Engineer: The target is an RNA-binding S4 domain-containing protein from Clostridia.

Target sequence: MKENETLKRRVLDLANRCYQQNIYTFSGFLNAAEVSDVYSMERELDFIPWKLFGGTEGCERQMLRFGSEETLGYEEEFPISCVVIRPSAPKFAEDLSHRDFLGALMNLGIERDVLGDIIVRDSVGYVFCEDAMAAYLADNITQVRHTVMTTEVTKECPGQAAPQFLEEEFVVSSNRCDAIIAKAYKLSRTRSTELFHAGKIFVNGRQYDRNSGILKSGDIVSVRGFGKFVFRGFLQETKKGRIRVGIARYV

Starting nanobody sequence: EVQLVESGGGLVQPGGSLRLSCAASGRTDEIYDMAWFRQAPGQEREFVAGILRSGVVTLYADSVRGRFTNSRDNSKNTLYLQMNSLRAEDTAVYYCAAALWPTFSYLDRPLRLDYWGQGTLVTVSS

Computed backbone of the complex, before any changes:
């Protein structure tokens, strides 16, 4: 509660600075819970154009920008770069995970909030960061675990750096989120409900215990021990009164 | 609320050294980027050095590059400025400043900084 009000106050101050000084203003990278808090403020922010962006489409961690070319007379892009971290000798590379890349980055003594999403594909790391950090990361990340690495900084995000999704549709008998999770992970309704009560369900970065709750389009659902998906929405009601839903499963 | 208190100023001979400190207190977890500015009598406040939240990326005015070293200890909420090879033109009141959000390429603009210290006087004179 108090931390949420602190973020909202600081976001409004940032918006007001844009409005009063006629300049673009930016947050750092916000996590999923903070991004959700910004969306909850959209009425309070109605007086100023704003956008959230993490460096490529689908990023979970995003910067907030206030301003627009229409209102300010010039365009200012998000100050985000992608650092690509590749094994020097791919045939000898370890099978590297997100945790391995995060560990290497944190060993530099930097704060997590200067980094956006870390995407790992085939032991290649794609690290979104503030522009000012990119050269430092490229110069100082030479190894992840025991694998020697080379690096490249780019503003043009490779397609592999975007979060990857498997789009799925299925039919549920109820619009409740426990029914959706049960179907998404092939669980009984009872087992799905137990995950809520065990504190294993997170929606938009926050623990979510309302097994009867109704998800909104764009909600990021994390099921500890199973996976994560974006809820796309309730697509249509079938002739027998069942509901077709869409999700995008993180892969 | 964040409060910034500078210390370490004083009188030093040309070619000498001083180390300035800026202790932050209050809601220090909200501090992002930090910077040093200075103001000589009759002049506008000018950027000296900046350091990003990470503590590893630093920026310097051309007039001090190679002579001044900016550093920050986030565990102590303290910003430091090591000033070597001091010259008479370095005489000024030195101010610590902090931003609550990333300043990126704008750390050298006073309007992008949210909190300011009271300043500490550095005098370089024989």
């Amino acid at each position: 509660m108090k931390e949420n009000e602190t973020l909202k106050r600081r976001v409004l101050d940032l918006a007001n600075r844009c409005y009063q000084q006629n300049i673009y203003t930016f947050s750092g990278f916000l996590n999923a819970a903070e991004v959700s808090d910004v969306y909850s403020m959209e009425r309070e922010l109605d007086f100023i154009p704003w956008k959230l962006f993490g460096g490529t489409e689908g990023c979970e961690r995003q910067m907030l920008r206030f301003g627009s070319e229409e209102t300010l007379g010039y365009e200012e892009e998000f100050p985000i770069s992608c650092v690509v971290i590749r094994p020097s000798a791919p045939k000898f590379a370890e099978d590297l995970s997100h945790r391995d890349f995060l560990g290497a980055l944190m060993n530099l003594g930097i704060e997590r909030d200067v980094l956006g999403d870390i995407i790992v594909r085939d032991s290649v790391g794609y690290v979104f960061c503030e522009d000012a950090m990119a050269a430092y990361l490229a110069d100082n990340i030479t190894q992840v675990r025991h694998t020697v690495m080379t690096t490249e900084v780019t503003k043009e995000c490779p397609g592999q750096a975007a979060p990857q999704f498997l789009e799925e549709e299925f039919v549920v008998s109820s619009n409740r989120c426990d029914a959706i999770i049960a179907k998404a992970y092939k669980l009984s309704r009872t087992r799905s409900t137990e995950l809520f009560h065990a504190g294993k369900i997170f929606v938009n970065g926050r623990q979510y215990d309302r097994n009867s709750g109704i998800l909104k389009s764009g909600d990021i659902v994390s099921v500890r021990g199973f996976g994560k998906f974006v809820f796309r929405g309730f697509l249509q009601e079938t002739k027998k009164g069942r509901i077709r839903v869409g999700i995008a499963r993180y892969v | 609320e964040v409060q910034l208190v500078e210390s370490g100023g004083g009188l030093v001979q040309p070619g000498g050294s001083l180390r300035l400190s800026c202790a932050a207190s209050g809601r220090t977890d909200e501090i992002y980027d930090m910077a040093w500015f200075r103001q000589a009598p009759g002049q506008e406040r000018e950027f000296v050095a900046g350091i990003l939240r990470s503590g590893v990326v630093t920026l310097y005015a051309d007039s001090v590059r190679g002579r001044f070293t900016n550093s920050r200890d986030n565990s102590k909420n303290t910003l430091y400025l090591q000033m070597n090879s001091l010259r008479a033109e370095d005489t000024a009141v030195y101010y610590c400043a902090a931003a609550l959000w990333p300043t990126f390429s704008y750390l050298d603009r006073p309007l992008r900084l949210d909190y300011w210290g009271q300043g500490t006087l550095v005098t370089v004179s024989s």

Analyst: Every structure and binding outcome here is a prediction from a modelled interface, not a measurement.

Engineer: Does Tyr106Ile, in the binder's CDR3 and numbered sequentially along the chain, compromise predicted recognition of the target?

Analyst: The starting design has no reliable pose, so Tyr106 has no contacts to assign. Yes, predicted recognition is compromised. The mutant cannot be placed either, leaving the loss unexplained, and tyrosine stays.

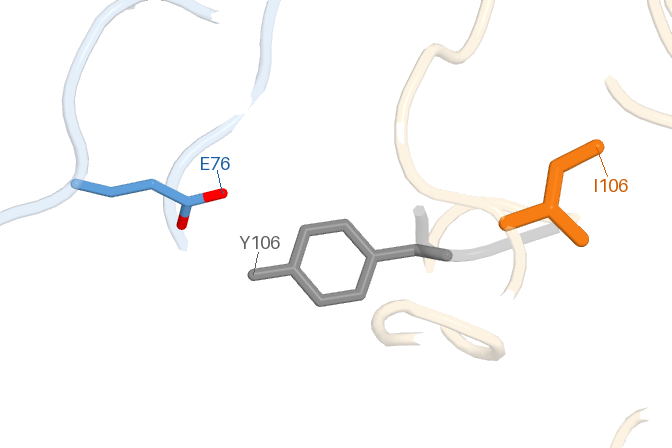
Binder change Tyr106Ile with target Glu76, showing the old side chain in gray, the new one in orange and the target in blue. The close-ups each come from a single predicted structure, whose polar contacts are dashed; some don't hold up in repeat predictions, and the text doesn't count them.

Engineer: Does Trp101Lys, also in CDR3, favour modelled binding or disfavour it?

Analyst: Trp101's partners are likewise unknown. The change disfavours modelled binding. No dependable pose emerges to show why lysine does worse than the aromatic ring, and we keep tryptophan.

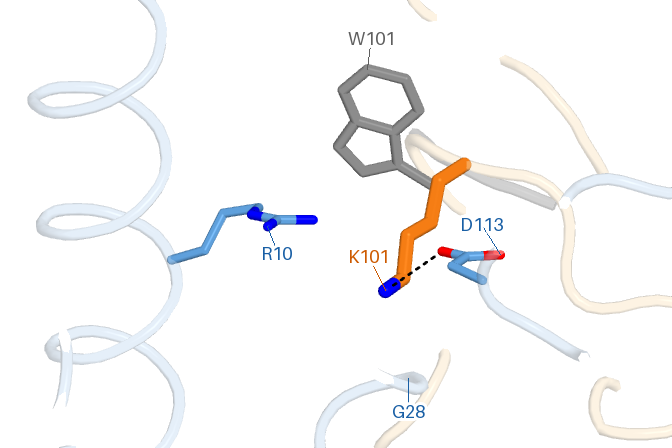
Binder change Trp101Lys with target Arg10, Gly28 and Asp113, the old binder laid onto the new pose.

Engineer: Is the CDR2 mutant Val56Met expected to bind less or more avidly than the starting design?

Analyst: Val56 has no trustworthy contacts yet. The mutant is expected to bind less avidly. Its placement is also too uncertain to suggest a cause, and the starting design remains the current lead.

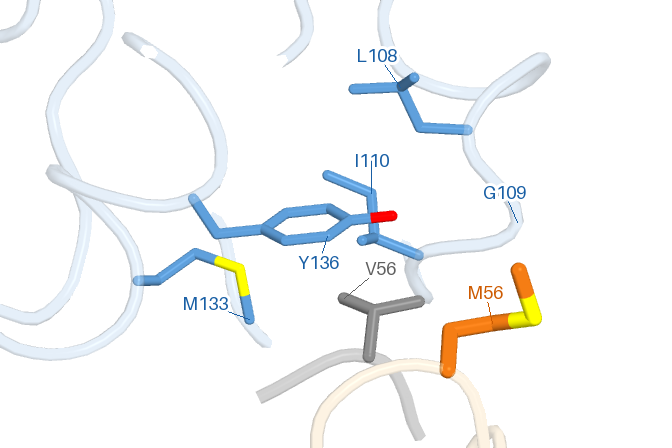
Binder change Val56Met with target Gly109, Ile110, Met133 and Tyr136.

Engineer: Does Tyr32Arg, at an equally unplaced CDR1 position, weaken or strengthen the predicted grip?

Analyst: It strengthens the predicted grip, and this mutant becomes the current lead. There is now a credible pose, with Arg32 just brushing target Arg10 and Asp113. Its positive charge may suit the acidic Asp113, though such light contact is thin evidence.

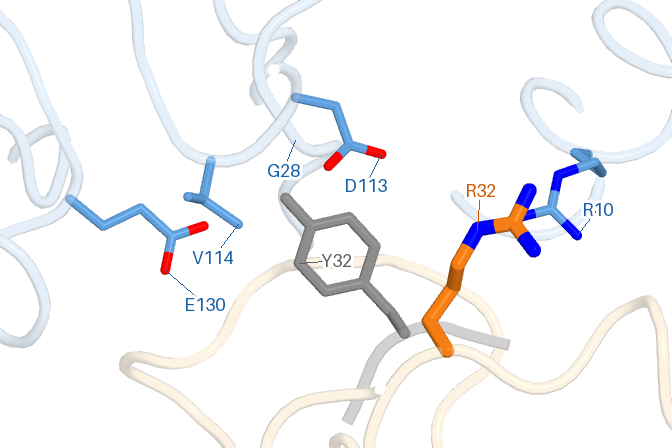
Binder change Tyr32Arg with target Arg10, Asp113 and Val114.

Engineer: In CDR3, Thr103 rests against target Phe26 and Ser27. Does Thr103Ser leave computed affinity intact?

Analyst: Yes, computed affinity is about the same. Serine keeps the hydroxyl, loses the methyl and only grazes target Glu130, suggesting that threonine's packing contributes little here. The current lead keeps threonine.

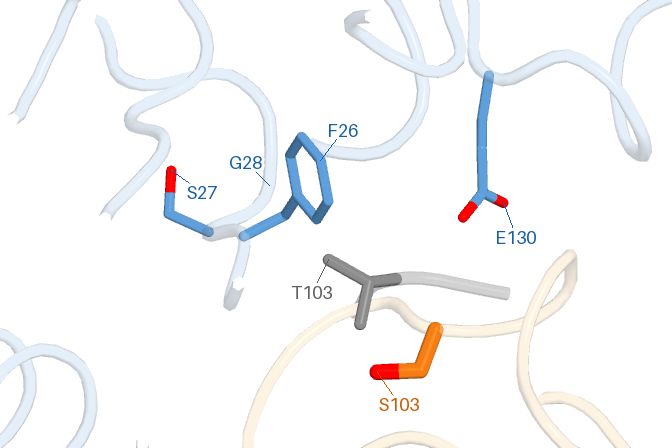
Binder change Thr103Ser with target Phe26, Ser27, Gly28 and Glu130.

Engineer: Arg109 in CDR3 forms a salt bridge with target Glu76. Does Arg109Ala compromise modelled recognition?

Analyst: Yes, modelled recognition suffers, so arginine stays. Alanine makes no stable target contact, and the missing charge pair is a likely cause. Some packing appears elsewhere, but hydrogen bonds from binder Ser54 to target Gly109 and binder Ser105 to target Glu130 disappear.

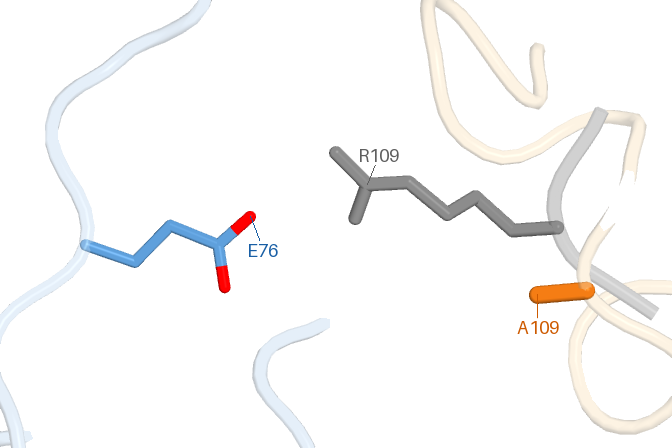
Binder change Arg109Ala with target Glu76.

Engineer: Arg112 in CDR3 also pairs with target Glu76, and hydrogen-bonds to the backbone of target Tyr24. Does Arg112Gly favour predicted binding or disfavour it?

Analyst: It strongly disfavours predicted binding and is dropped. The binder no longer settles into a reliable pose. Glycine removes the whole side chain and makes the backbone more flexible, so the loop may lose both an anchor and its shape.

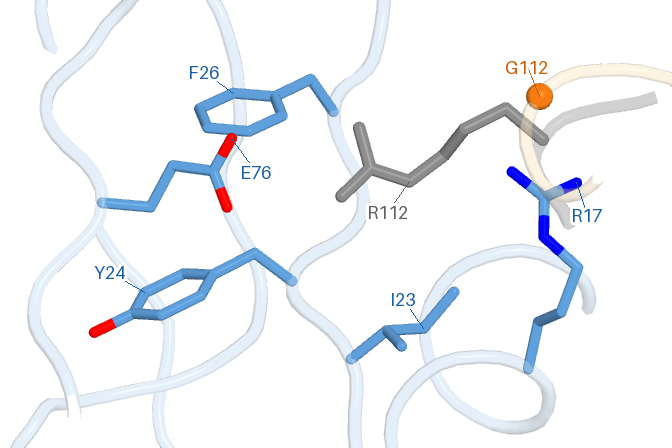
Binder change Arg112Gly with target Arg17, Tyr24 and Glu76.

Engineer: Starting from that same arginine and its contacts, is Arg112Gln expected to bind less or more avidly than the current lead?

Analyst: Far more avidly, by prediction, so it joins Tyr32Arg in the current lead. Gln112 keeps the hydrogen bond to the backbone of target Tyr24, and its own backbone bonds to target Arg17. The gain comes despite losing this position's salt bridge and the backbone bond from binder Ser105 to target Glu130. I infer that the site suits a neutral hydrogen-bonding side chain, perhaps because target Arg17 already puts positive charge nearby.

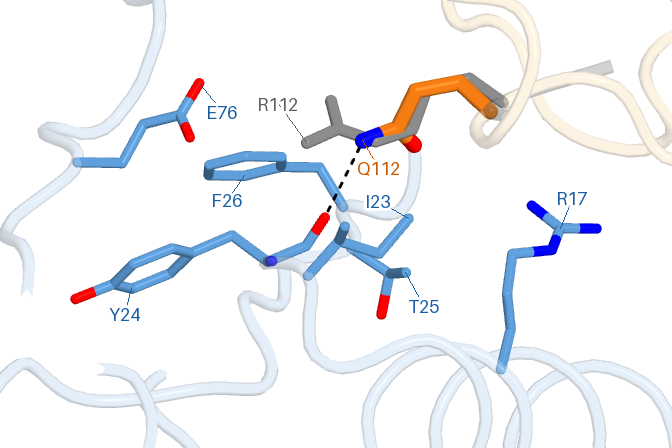
Binder change Arg112Gln with target Arg17, Tyr24 and Glu76.

Engineer: Ser105 in CDR3 hydrogen-bonds to the backbone of target Ala132. Does Ser105Pro weaken or strengthen the modelled grip?

Analyst: It greatly weakens the modelled grip, and serine stays. No convincing pose remains. Proline has neither a hydroxyl nor a backbone NH to donate a hydrogen bond, and its ring may also bend the loop away from the target.

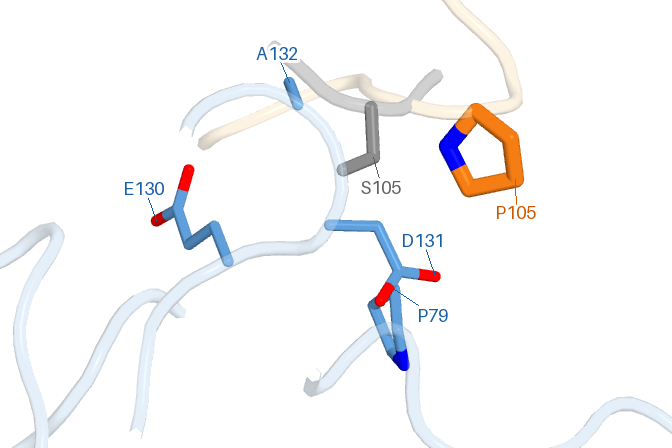
Binder change Ser105Pro with target Pro79, Glu130, Asp131 and Ala132.

Engineer: Its neighbour Phe104 lies against target Ala132. Does Phe104Gln leave predicted affinity intact?

Analyst: No, predicted affinity drops sharply, so we keep phenylalanine. Glutamine hydrogen-bonds to target Glu130 and the Ser27 backbone, and touches target Met63, Pro79 and Glu130. However, binder Arg32 loses its salt bridge to target Glu111, and binder Ser54 and Val56 lose their contacts with target Gly109. The new polar bonds probably cannot repay the loss of hydrophobic packing and the disturbance to the other loops.

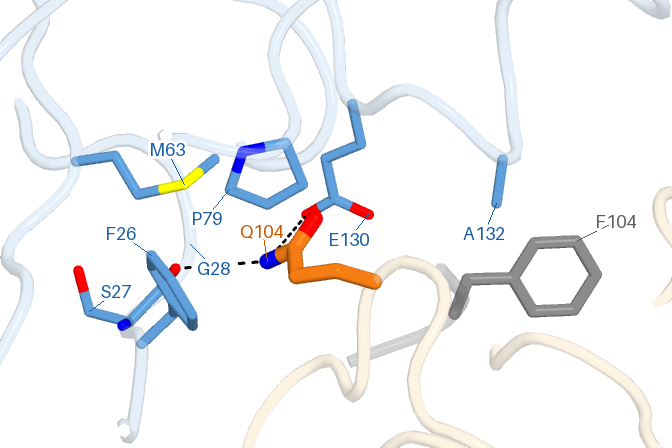
Binder change Phe104Gln with target Ser27, Met63, Pro79, Glu130 and Ala132.

Engineer: With Gln112 in place, binder Thr103 only skims target Phe26 and Glu130. Does Thr103Ser compromise computed recognition in this setting?

Analyst: No, computed recognition improves, and the change enters the current lead. Ser103 sits against target Phe26, forms a backbone-to-backbone hydrogen bond with it, and bonds to target Glu130. Binder Leu52, Leu59 and Trp101 gain packing against target Glu111, Ala132 and Leu7, respectively. Binder Arg32 and Arg53 lose salt bridges to Glu111, and binder Val56 leaves target Gly109.

Removing the methyl may let the loop seat more closely. Since the same change is neutral alongside Arg112, its benefit appears to depend on Gln112.

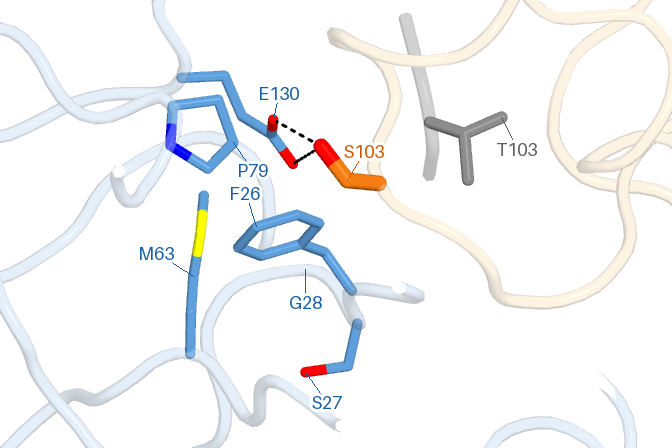
Binder change Thr103Ser with target Phe26, Ser27, Met63 and Glu130.

Engineer: Asp114 in CDR3 makes a salt bridge with target Arg17. Does Asp114Gly favour modelled binding or disfavour it?

Analyst: It heavily disfavours modelled binding, and aspartate stays. Glycine hardly reaches Arg17, while binder Leu52 and Val57 lose packing. Binder Arg27, Arg32 and Arg53 gain salt bridges, but these do not compensate. The lost charge pair probably matters, possibly along with extra loop flexibility.

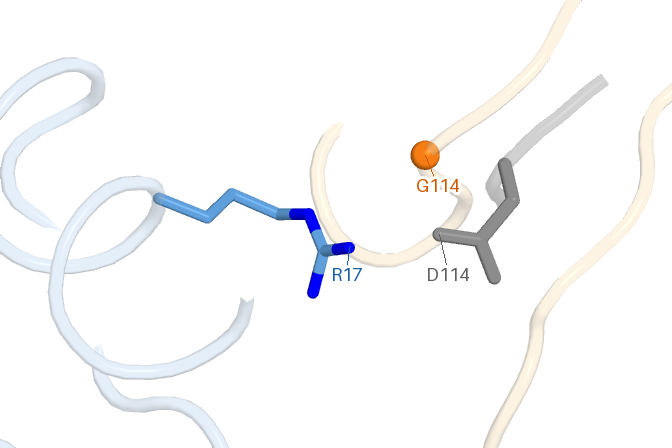
Binder change Asp114Gly with target Arg17.

Engineer: Leu59 in CDR2 touches target Ala132. Is Leu59Phe predicted to bind less or more avidly than the current lead?

Analyst: It is predicted to bind less avidly, so leucine remains. Phenylalanine meets the same alanine, and the contacts do not explain the difference.

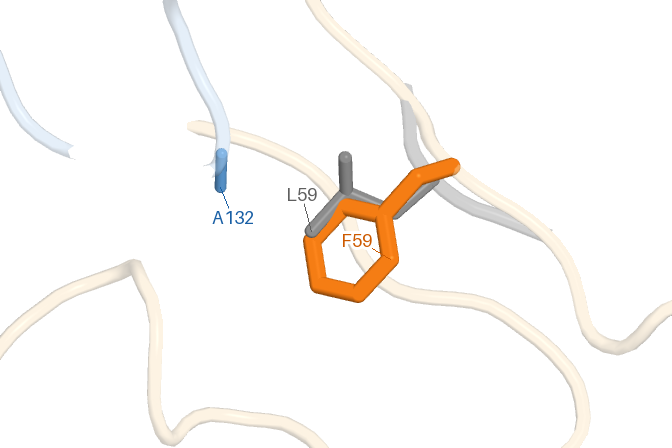
Binder change Leu59Phe with target Ala132.

Engineer: Leu52, also in CDR2, nestles against target Ile110, Glu111 and Met133. Does Leu52Val weaken or strengthen the computed grip?

Analyst: It weakens the computed grip and is set aside. Valine retains only a glancing contact with Met133, so it is probably too short for this patch. Binder Leu100 and Pro102 gain contacts, but Leu59 and Trp101 lose some packing, and binder Arg32 comes close to the like charge of target Arg10.

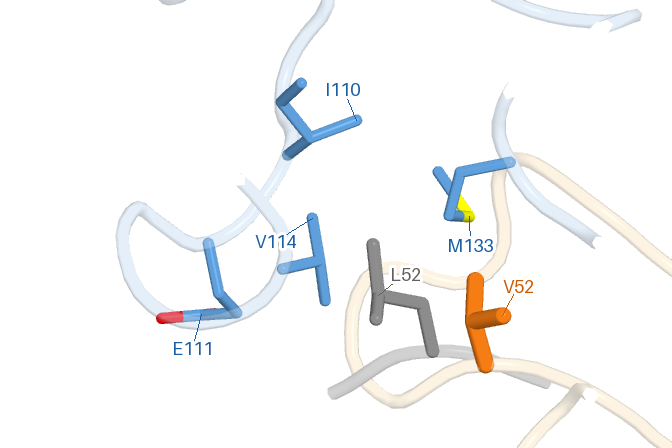
Binder change Leu52Val with target Ile110, Glu111, Val114 and Met133.

Engineer: Returning to binder Asp114 and its salt bridge with target Arg17, does Asp114Tyr leave expected affinity intact?

Analyst: No, expected affinity drops, and the current lead stands. Tyrosine leans against Arg17 but offers no negative charge. Binder Leu52 and Leu59 lose packing, although other contacts form. With both glycine and tyrosine falling short, the salt bridge looks worth keeping.

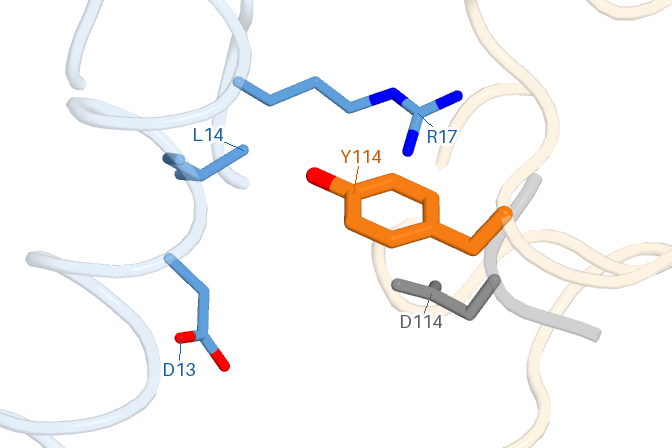
Binder change Asp114Tyr with target Asp13, Leu14 and Arg17.

Engineer: Which design comes out best overall?

Analyst: The one carrying Tyr32Arg, Thr103Ser and Arg112Gln. Its predicted binding is far better than the starting design's, and its interface is modelled with confidence.

Final sequence: EVQLVESGGGLVQPGGSLRLSCAASGRTDEIRDMAWFRQAPGQEREFVAGILRSGVVTLYADSVRGRFTNSRDNSKNTLYLQMNSLRAEDTAVYYCAAALWPSFSYLDRPLQLDYWGQGTLVTVSS

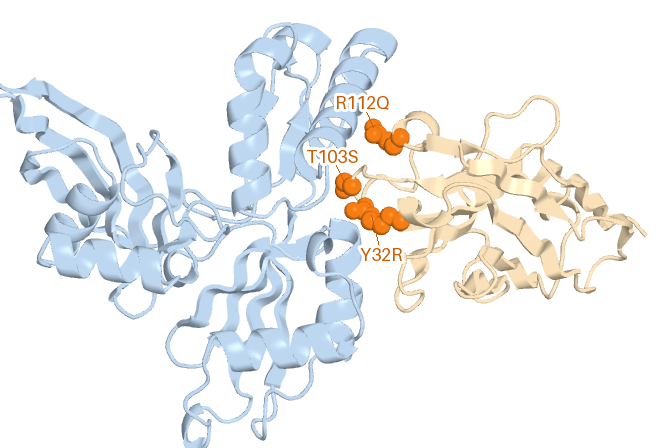
The whole final complex, with the target pale blue, the binder pale orange and the side chains changed by Tyr32Arg, Thr103Ser and Arg112Gln as orange spheres.

Engineer: What does this target want from a binder?

Analyst: The predictions favour an interface carried mainly by CDR3, mixing aromatic and small polar side chains. Binder Trp101 covers a patch including target Leu7, Val11, Leu14 and Leu30. Binder Phe104 meets target Ala132 and Met133, while binder Tyr106 lies against target Phe26 and Pro79 and hydrogen-bonds to Glu76. Between these rings, Ser103 and Ser105 both bond to target Glu130.

Around that core, they favour matched charges, pairing binder Arg32 with target Asp113, binder Arg109 with target Glu76, and binder Asp114 with target Arg17. Binder position 112 does best with neutral glutamine bonding to the target backbone, and serine at 103 helps once that glutamine is present. In CDR2, leucine is preferred at both 52 and 59.

The predictions argue against glycine at binder positions 112 or 114, proline at 105, and removing the charge at 109 or 114. They also disfavour the non-aromatic replacements tried at 101, 104 and 106, a shorter side chain at 52, and the larger ones tried at 56 and 59.